User: A binder for this site has to cover exposed nonpolar side chains while accommodating the charged groups and backbone atoms among them. The target is an HMA domain-containing protein from a Deltaproteobacteria bacterium.

Target sequence: MVALNGHKQASKAEIGFETFPCEPCATEAGKLLQSLQGMIQITFDPAVERLAVFFDPKGVKIPSILATLQSFGLKPKVVSIASPIDQAAQQ

Starting minibinder: MLRRELRRAQREFQSAARALVEFNDRNMPRDRMIRSRIRNDGDLSPEEKRELRSALDNISSRRGKAAQRAISTHQRVRRLRKELKKEEEQ

This is the structural model for those sequences.
């Protein structure tokens, strides 16, 4: 279990893709995203072909995440964004 | 025959995906170092920033080409699987 209590201000973005990414492509893009300051956790769900990105919004912004994925040759689109308050309310 | 084409496409995708993984593993440390210097080193001259951005662009361009190869070969595999499924339904 990831210790989200240490990241009370973590935001979550669900990122989809216009071009259907291969799983190795998504995995390698995730490794590049991990190098961004403020990234906490990245998971790829191959069943729905989406990245779930957990990040500190004071450290990294959504446009930077998208630009990084675009520099990798992917065509990302934001499916949803959940703030720390929204994530807590979903419980 | 579609099955032979599919097997060839699968091998090409696997090769392209492996190349992408190997490129990224080889180049990620330098990529991270360059990004960190541009962000955090306030003493860089404009010339030094340009050189670092150029080096980062070179890595990013080469990675992008490898990623595009993996993506395009994957798309071909998907198309062939779809075509084979249609043929088998008839």
């Amino acid at each position: 279990m990831v210790a989200l209590n240490g990241h009370k201000q973590a935001s979550k973005a669900e990122i989809g893709f216009e071009t259907f990414p291969c799983e190795p492509c998504a995995t390698e893009a995730g490794k590049l995203l991990q190098s961004l300051q403020g990234m906490i956790q990245i998971t790829f769900d191959p069943a729905v072909e989406r990245l779930a990105v957990f990040f500190d919004p004071k450290g990294v912004k959504i446009p930077s995440i998208l630009a990084t994925l675009q520099s990798f040759g992917l065509k990302p689109k934001v499916v949803s964004i959940a703030s720390p308050i929204d994530q807590a309310a979903q419980q | 025959m579609l099955r032979r084409e599919l097997r060839r496409a699968q091998r090409e995708f696997q090769s392209a995906a492996r190349a992408l993984v190997e490129f990224n593993d080889r180049n990620m440390p330098r990529d991270r170092m360059i990004r960190s210097r541009i962000r955090n080193d306030g003493d860089l001259s404009p010339e030094e920033k340009r050189e670092l951005r150029s080096a980062l662009d070179n890595i990013s361009s080469r990675r992008g080409k490898a990623a595009q190869r993996a993506i395009s070969t994957h798309q071909r595999v998907r198309r062939l699987r779809k075509e084979l499924k249609k043929e088998e339904e008839q």

Reply: The binder lays two helices across the target's helices and neighbouring loops. All structures and binding outcomes here come from computation, not experiment. Each candidate is compared with the incumbent, the best design so far.

User: Binder Arg63, in the second helix, rests against target Leu32 and Phe72. What does isoleucine in place of Arg63 do?

Reply: It is predicted to be very harmful, and no reliable binding arrangement emerges. Isoleucine suits nonpolar neighbours but may lack the reach needed here.

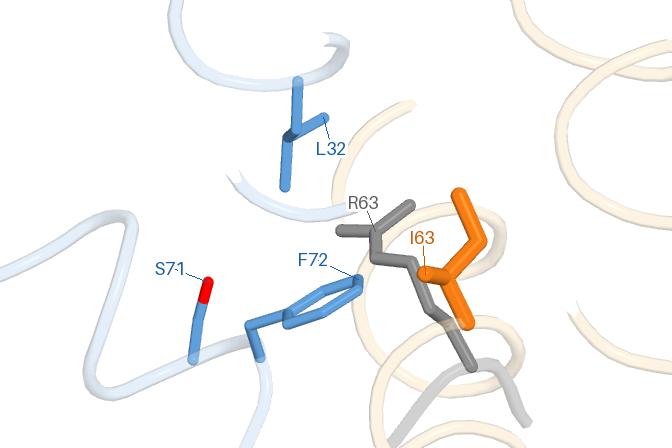
Isoleucine in place of binder Arg63 near target Leu32, Ser71 and Phe72, with the old side chain gray, the new one orange and target residues blue. In every panel, a dashed line is a polar contact in that particular model; the text goes by what most predictions agree on, which may be fewer bonds.

User: And valine in place of Gln68, a binder residue that grazes target Gly73?

Reply: That is expected to hurt. Valine makes no lasting contact, perhaps because reaching this loop's backbone takes a longer, polar side chain.

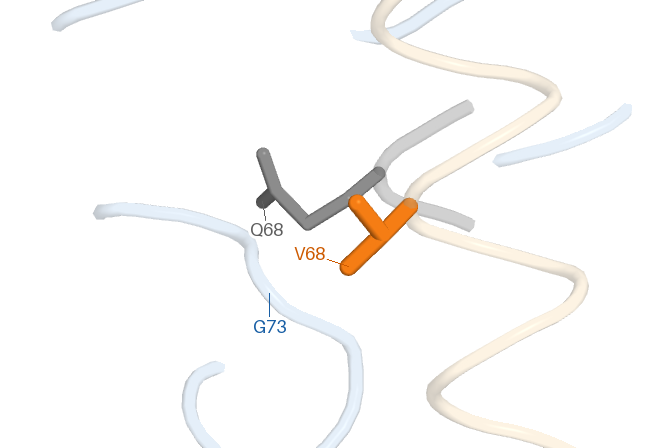
Valine in place of binder Gln68, with target Gly73.

User: In the binder's first helix, Met28 lies against target Lys31 and Leu32. How does glutamine in place of Met28 fare?

Reply: The mutation is predicted to impair binding. Glutamine only brushes those residues and target Ser35. Its amide is probably a poorer cover for leucine and lysine's carbon chain.

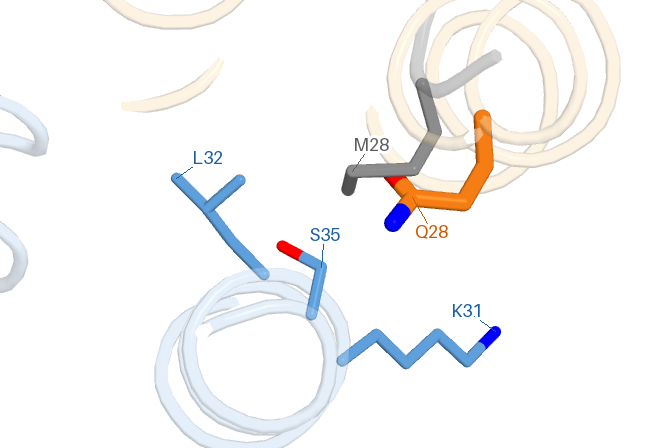
Glutamine in place of binder Met28, with target Lys31, Leu32 and Ser35.

User: Binder Ala70 just reaches target Cys22 and Cys25. What about tyrosine in place of Ala70?

Reply: It is expected to hurt badly. The ring meets target Pro21, Cys22 and Pro24, but the binder shifts. Binder Arg32 gains a salt bridge to target Glu28, while binder Phe13 loses target Cys22 and binder Ala17 loses target Pro24. The ring seems too large for the original fit.

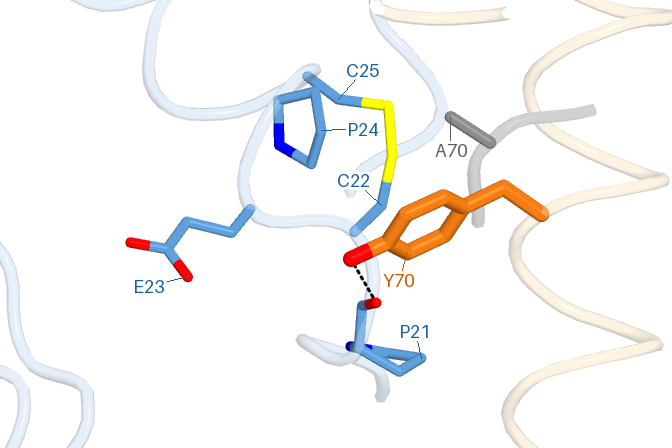
Tyrosine in place of binder Ala70, with target Pro21, Cys22, Pro24 and Cys25.

User: Binder Asp25 forms a salt bridge with target Lys31 and sits near the like-charged target Glu28. What follows from glutamate in place of Asp25?

Reply: The swap is predicted to be harmless, with no gain either. Glutamate holds neither neighbour steadily, so lost attraction and relieved repulsion may cancel.

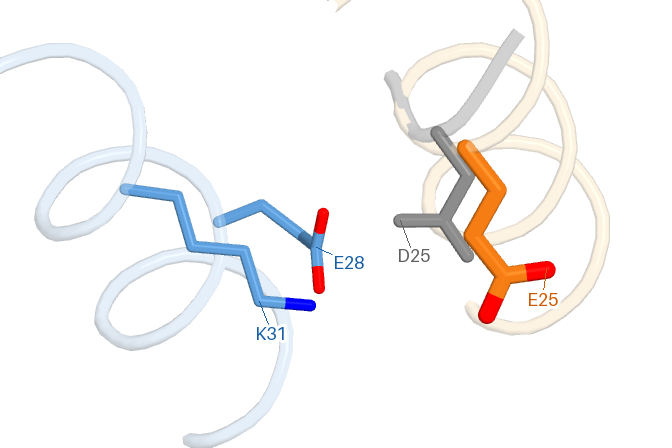
Glutamate in place of binder Asp25, with target Glu28 and Lys31.

User: What of arginine in place of Lys86, near the binder's end and clear of the target?

Reply: Predicted binding is about the same. Arginine keeps the charge and also stays off the interface.

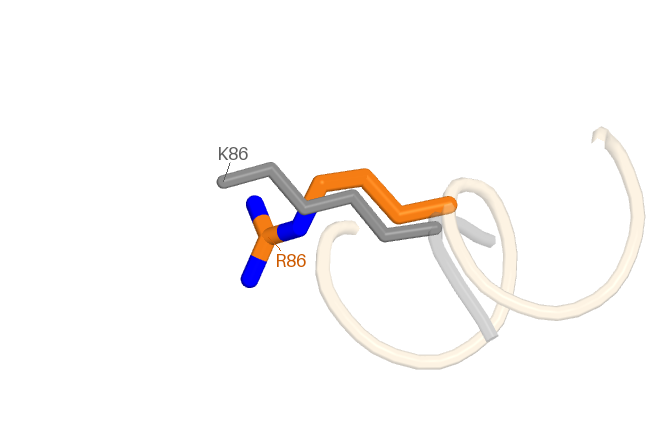
Arginine in place of binder Lys86, with no target residue close enough to show.

User: Binder Ala67 sits against target Phe72. How about threonine in place of Ala67?

Reply: This is predicted to improve binding, and the candidate becomes the incumbent. Threonine keeps that contact, adds one with target Gly73 and hydrogen-bonds to the Phe72 backbone, although binder Arg63 loses target Leu32. A small side chain with both a methyl and a hydroxyl likely suits a ring bordered by accessible backbone.

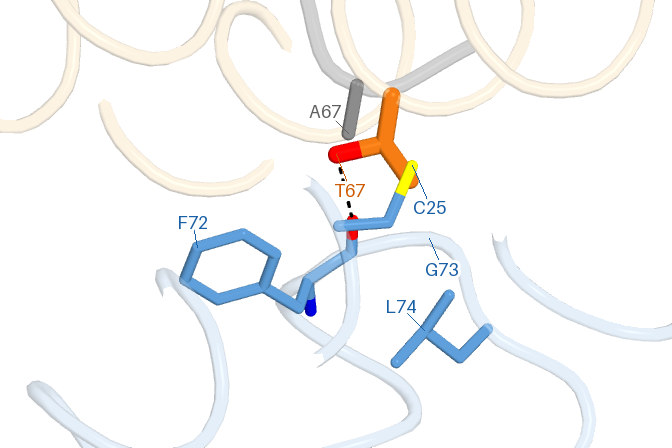
Threonine in place of binder Ala67, with target Cys25, Phe72, Gly73 and Leu74.

User: With Thr67 carried forward, what does alanine in place of Ser60 do? That binder serine touches target Ser71.

Reply: It is expected to hurt. Alanine makes only glancing contact there, suggesting that the hydroxyl helps fill this polar spot.

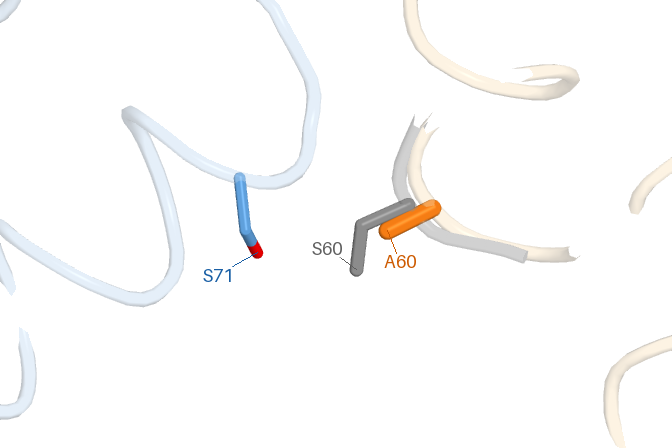
Alanine in place of binder Ser60, with target Ser71.

User: Binder Asn24 hydrogen-bonds to the side chain and backbone of target Glu28 and touches target Phe72. What about phenylalanine in place of Asn24?

Reply: The mutation is predicted to impair binding severely, leaving no dependable model of the complex. The ring cannot supply those hydrogen bonds and probably crowds the site.

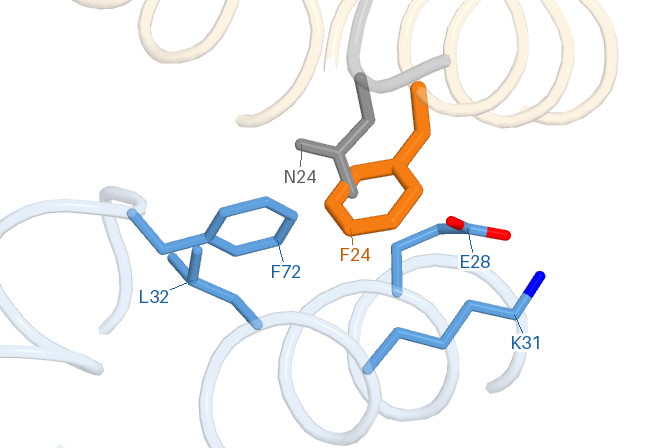
Phenylalanine in place of binder Asn24, with target Glu28, Lys31, Leu32 and Phe72.

User: Binder Arg63 now leans on target Phe72. How does lysine in place of Arg63 compare?

Reply: Lysine is predicted to be very harmful, and the binder's placement becomes uncertain, as with isoleucine. Positive charge alone is apparently insufficient. Arginine's length and flat guanidinium group may both matter beside the aromatic ring.

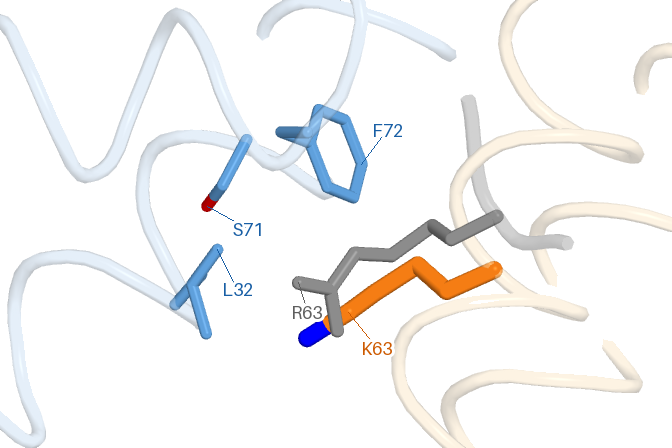
Lysine in place of binder Arg63, with target Leu32, Ser71 and Phe72.

User: Binder Arg35 hydrogen-bonds to target Ser71. What happens with isoleucine in place of Arg35?

Reply: That is expected to hurt. Isoleucine loses steady contact with the target. Binder Arg63 regains target Leu32, but binder Arg78 loses its salt bridge to target Glu49. The position probably needs a long hydrogen-bond donor.

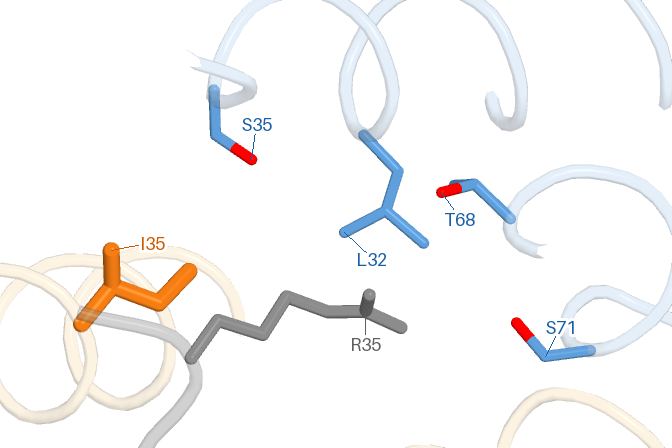
Isoleucine in place of binder Arg35, with target Leu32, Ser35, Thr68 and Ser71.

User: And isoleucine in place of Arg32, where the binder rests on target Ser35?

Reply: This one is predicted to be helpful, giving a new incumbent that also retains Thr67. Isoleucine keeps the Ser35 contact, and binder Arg35 now lies against target Leu32. A compact nonpolar residue may let its neighbour settle, though the contacts leave the cause open.

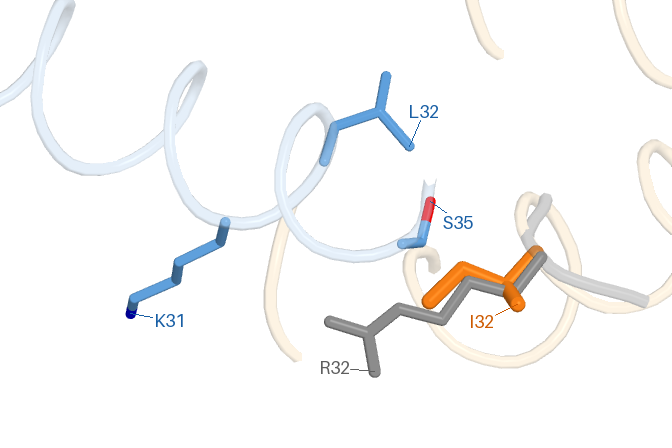
Isoleucine in place of binder Arg32, with target Lys31, Leu32 and Ser35.

User: In this incumbent, binder Asn24 still hydrogen-bonds to target Glu28 and touches target Phe72. What does tyrosine in place of Asn24 bring?

Reply: It is expected to hurt greatly, and no credible complex results. Tyrosine can donate a hydrogen bond, yet fares like phenylalanine, which suggests that the site needs a compact polar group.

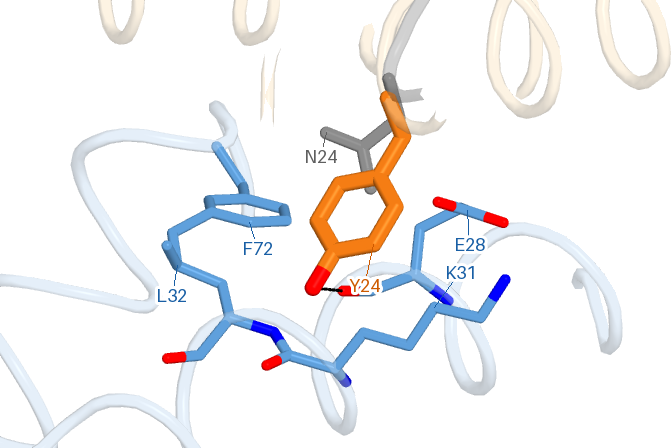
Tyrosine in place of binder Asn24, with target Glu28, Lys31, Leu32 and Phe72.

User: Binder Asn40 has no persistent target partner. What about aspartate in place of Asn40?

Reply: The mutation is predicted to be harmless, and the incumbent stays. The added charge finds no partner either.

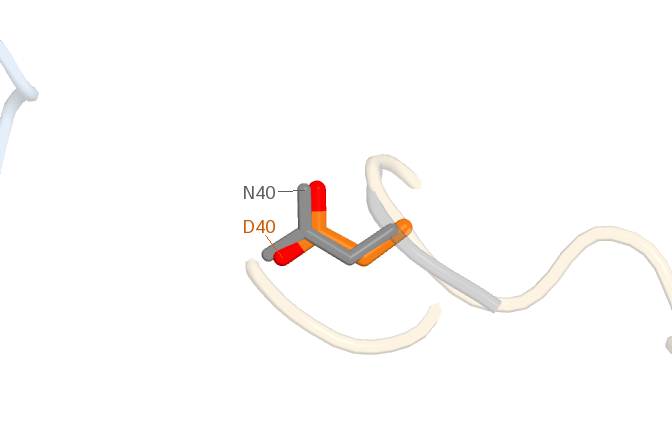
Aspartate in place of binder Asn40, with no target residue close enough to show.

User: And alanine in place of Glu89, at the binder's tip, away from the target?

Reply: No real change in binding is predicted. Alanine is likewise out of contact, so the lost charge seems unimportant.

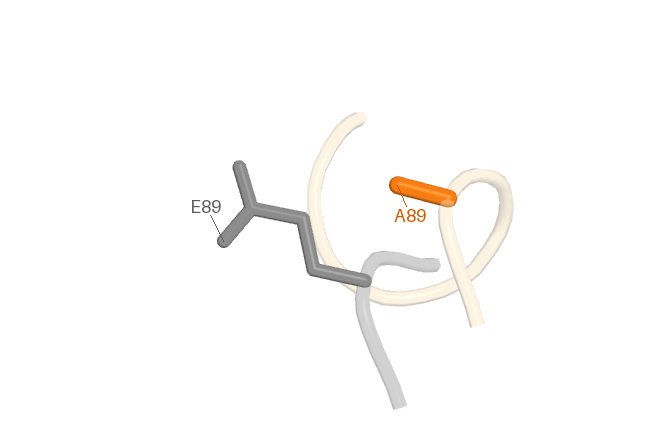
Alanine in place of binder Glu89, with no target residue close enough to show.

User: How does leucine in place of Ala70 fare, where the binder skims target Cys22 and Cys25?

Reply: Leucine is predicted to impair binding, even though it makes fuller contact with both cysteines. Together with the tyrosine result, this suggests there is little room for bulk.

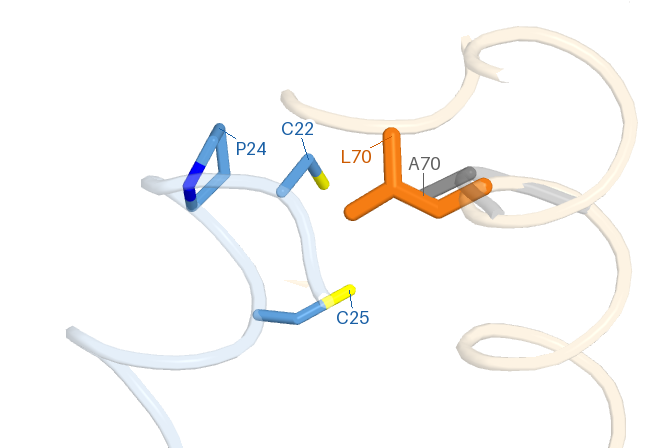
Leucine in place of binder Ala70, with target Cys22, Pro24 and Cys25.

User: Binder Asn58, in the second helix, makes no regular target contact. What does valine in place of Asn58 do?

Reply: It is predicted to be harmless but no better. Valine also stays outside the interface, where polarity appears to matter little.

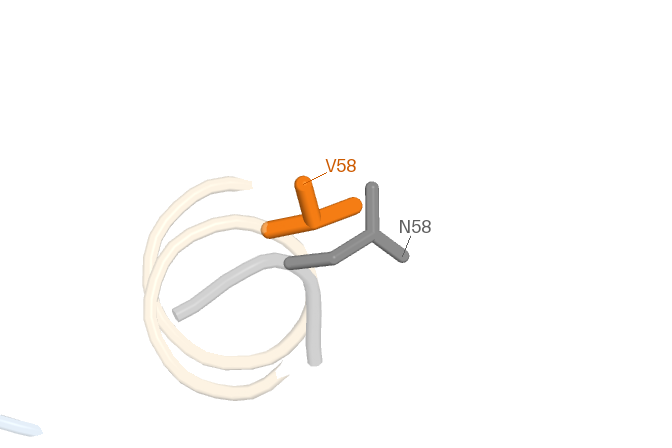
Valine in place of binder Asn58, with no target residue close enough to show.

User: Binder Leu20 nestles against target Cys25 and Phe72. What about glutamate in place of Leu20?

Reply: That is expected to hurt. Glutamate leaves both for target Glu28. Binder Arg78 gains contact with target Phe20, but binder Asn24 loses target Phe72 and binder Met28 loses target Lys31. The likely cost is an uncovered nonpolar patch and an acid beside another acid.

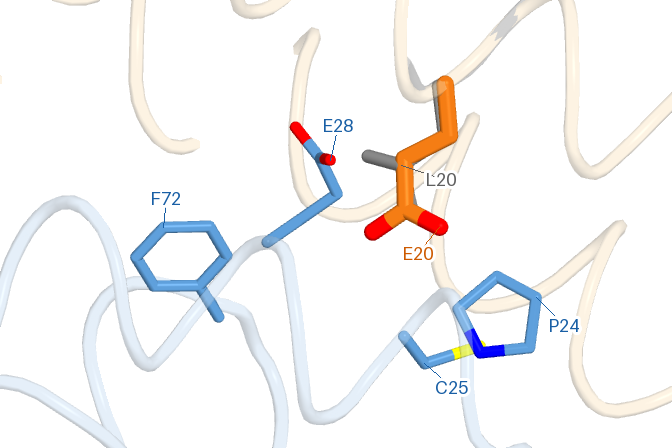
Glutamate in place of binder Leu20, with target Pro24, Cys25, Glu28 and Phe72.

User: Which design comes out best, and what does this target want?

Reply: The best carries threonine in place of Ala67 and isoleucine in place of Arg32. It is predicted to bind far better than the starting design, with a confidently modelled interface.

Final sequence: MLRRELRRAQREFQSAARALVEFNDRNMPRDIMIRSRIRNDGDLSPEEKRELRSALDNISSRRGKATQRAISTHQRVRRLRKELKKEEEQ

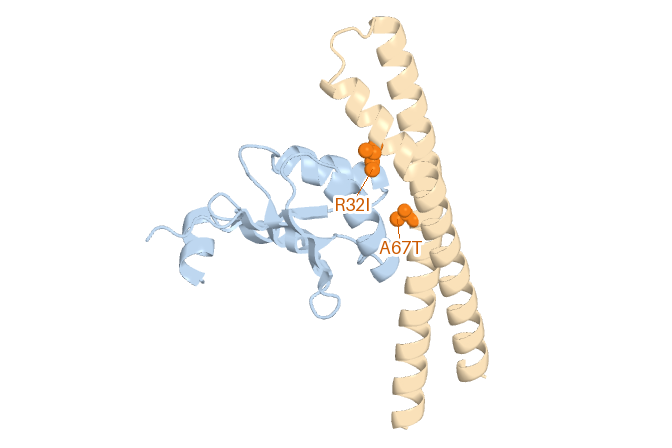
The final complex, with the target pale blue, the binder pale orange and the side chains that differ from the start as orange spheres.

The predictions favor surrounding target Phe72 with nonpolar Leu20, compact polar Asn24, Arg63 and Thr67 from the binder. Asn24 also hydrogen-bonds to target Glu28, while binder Thr67 and Gln68 engage the backbone of target Phe72 and Gly73 in the final model.

Along target Lys31, Leu32 and Ser35, they favor the binder's nonpolar Met28 and Ile32. Near target Ser71, they favor the binder's long donor Arg35 and small polar Ser60. Binder Phe13, Ala17, Ile71 and His74 cover the target's stretch from Phe20 to Pro24, and binder Arg78 pairs with target Glu49, though these positions are untested.

On the binder, the predictions argue against aromatic rings at 24, bulk at 70, an acid at 20, an amide at 28, and shorter replacements for Arg35, Arg63 or Gln68. The mutations tried away from the interface make little predicted difference.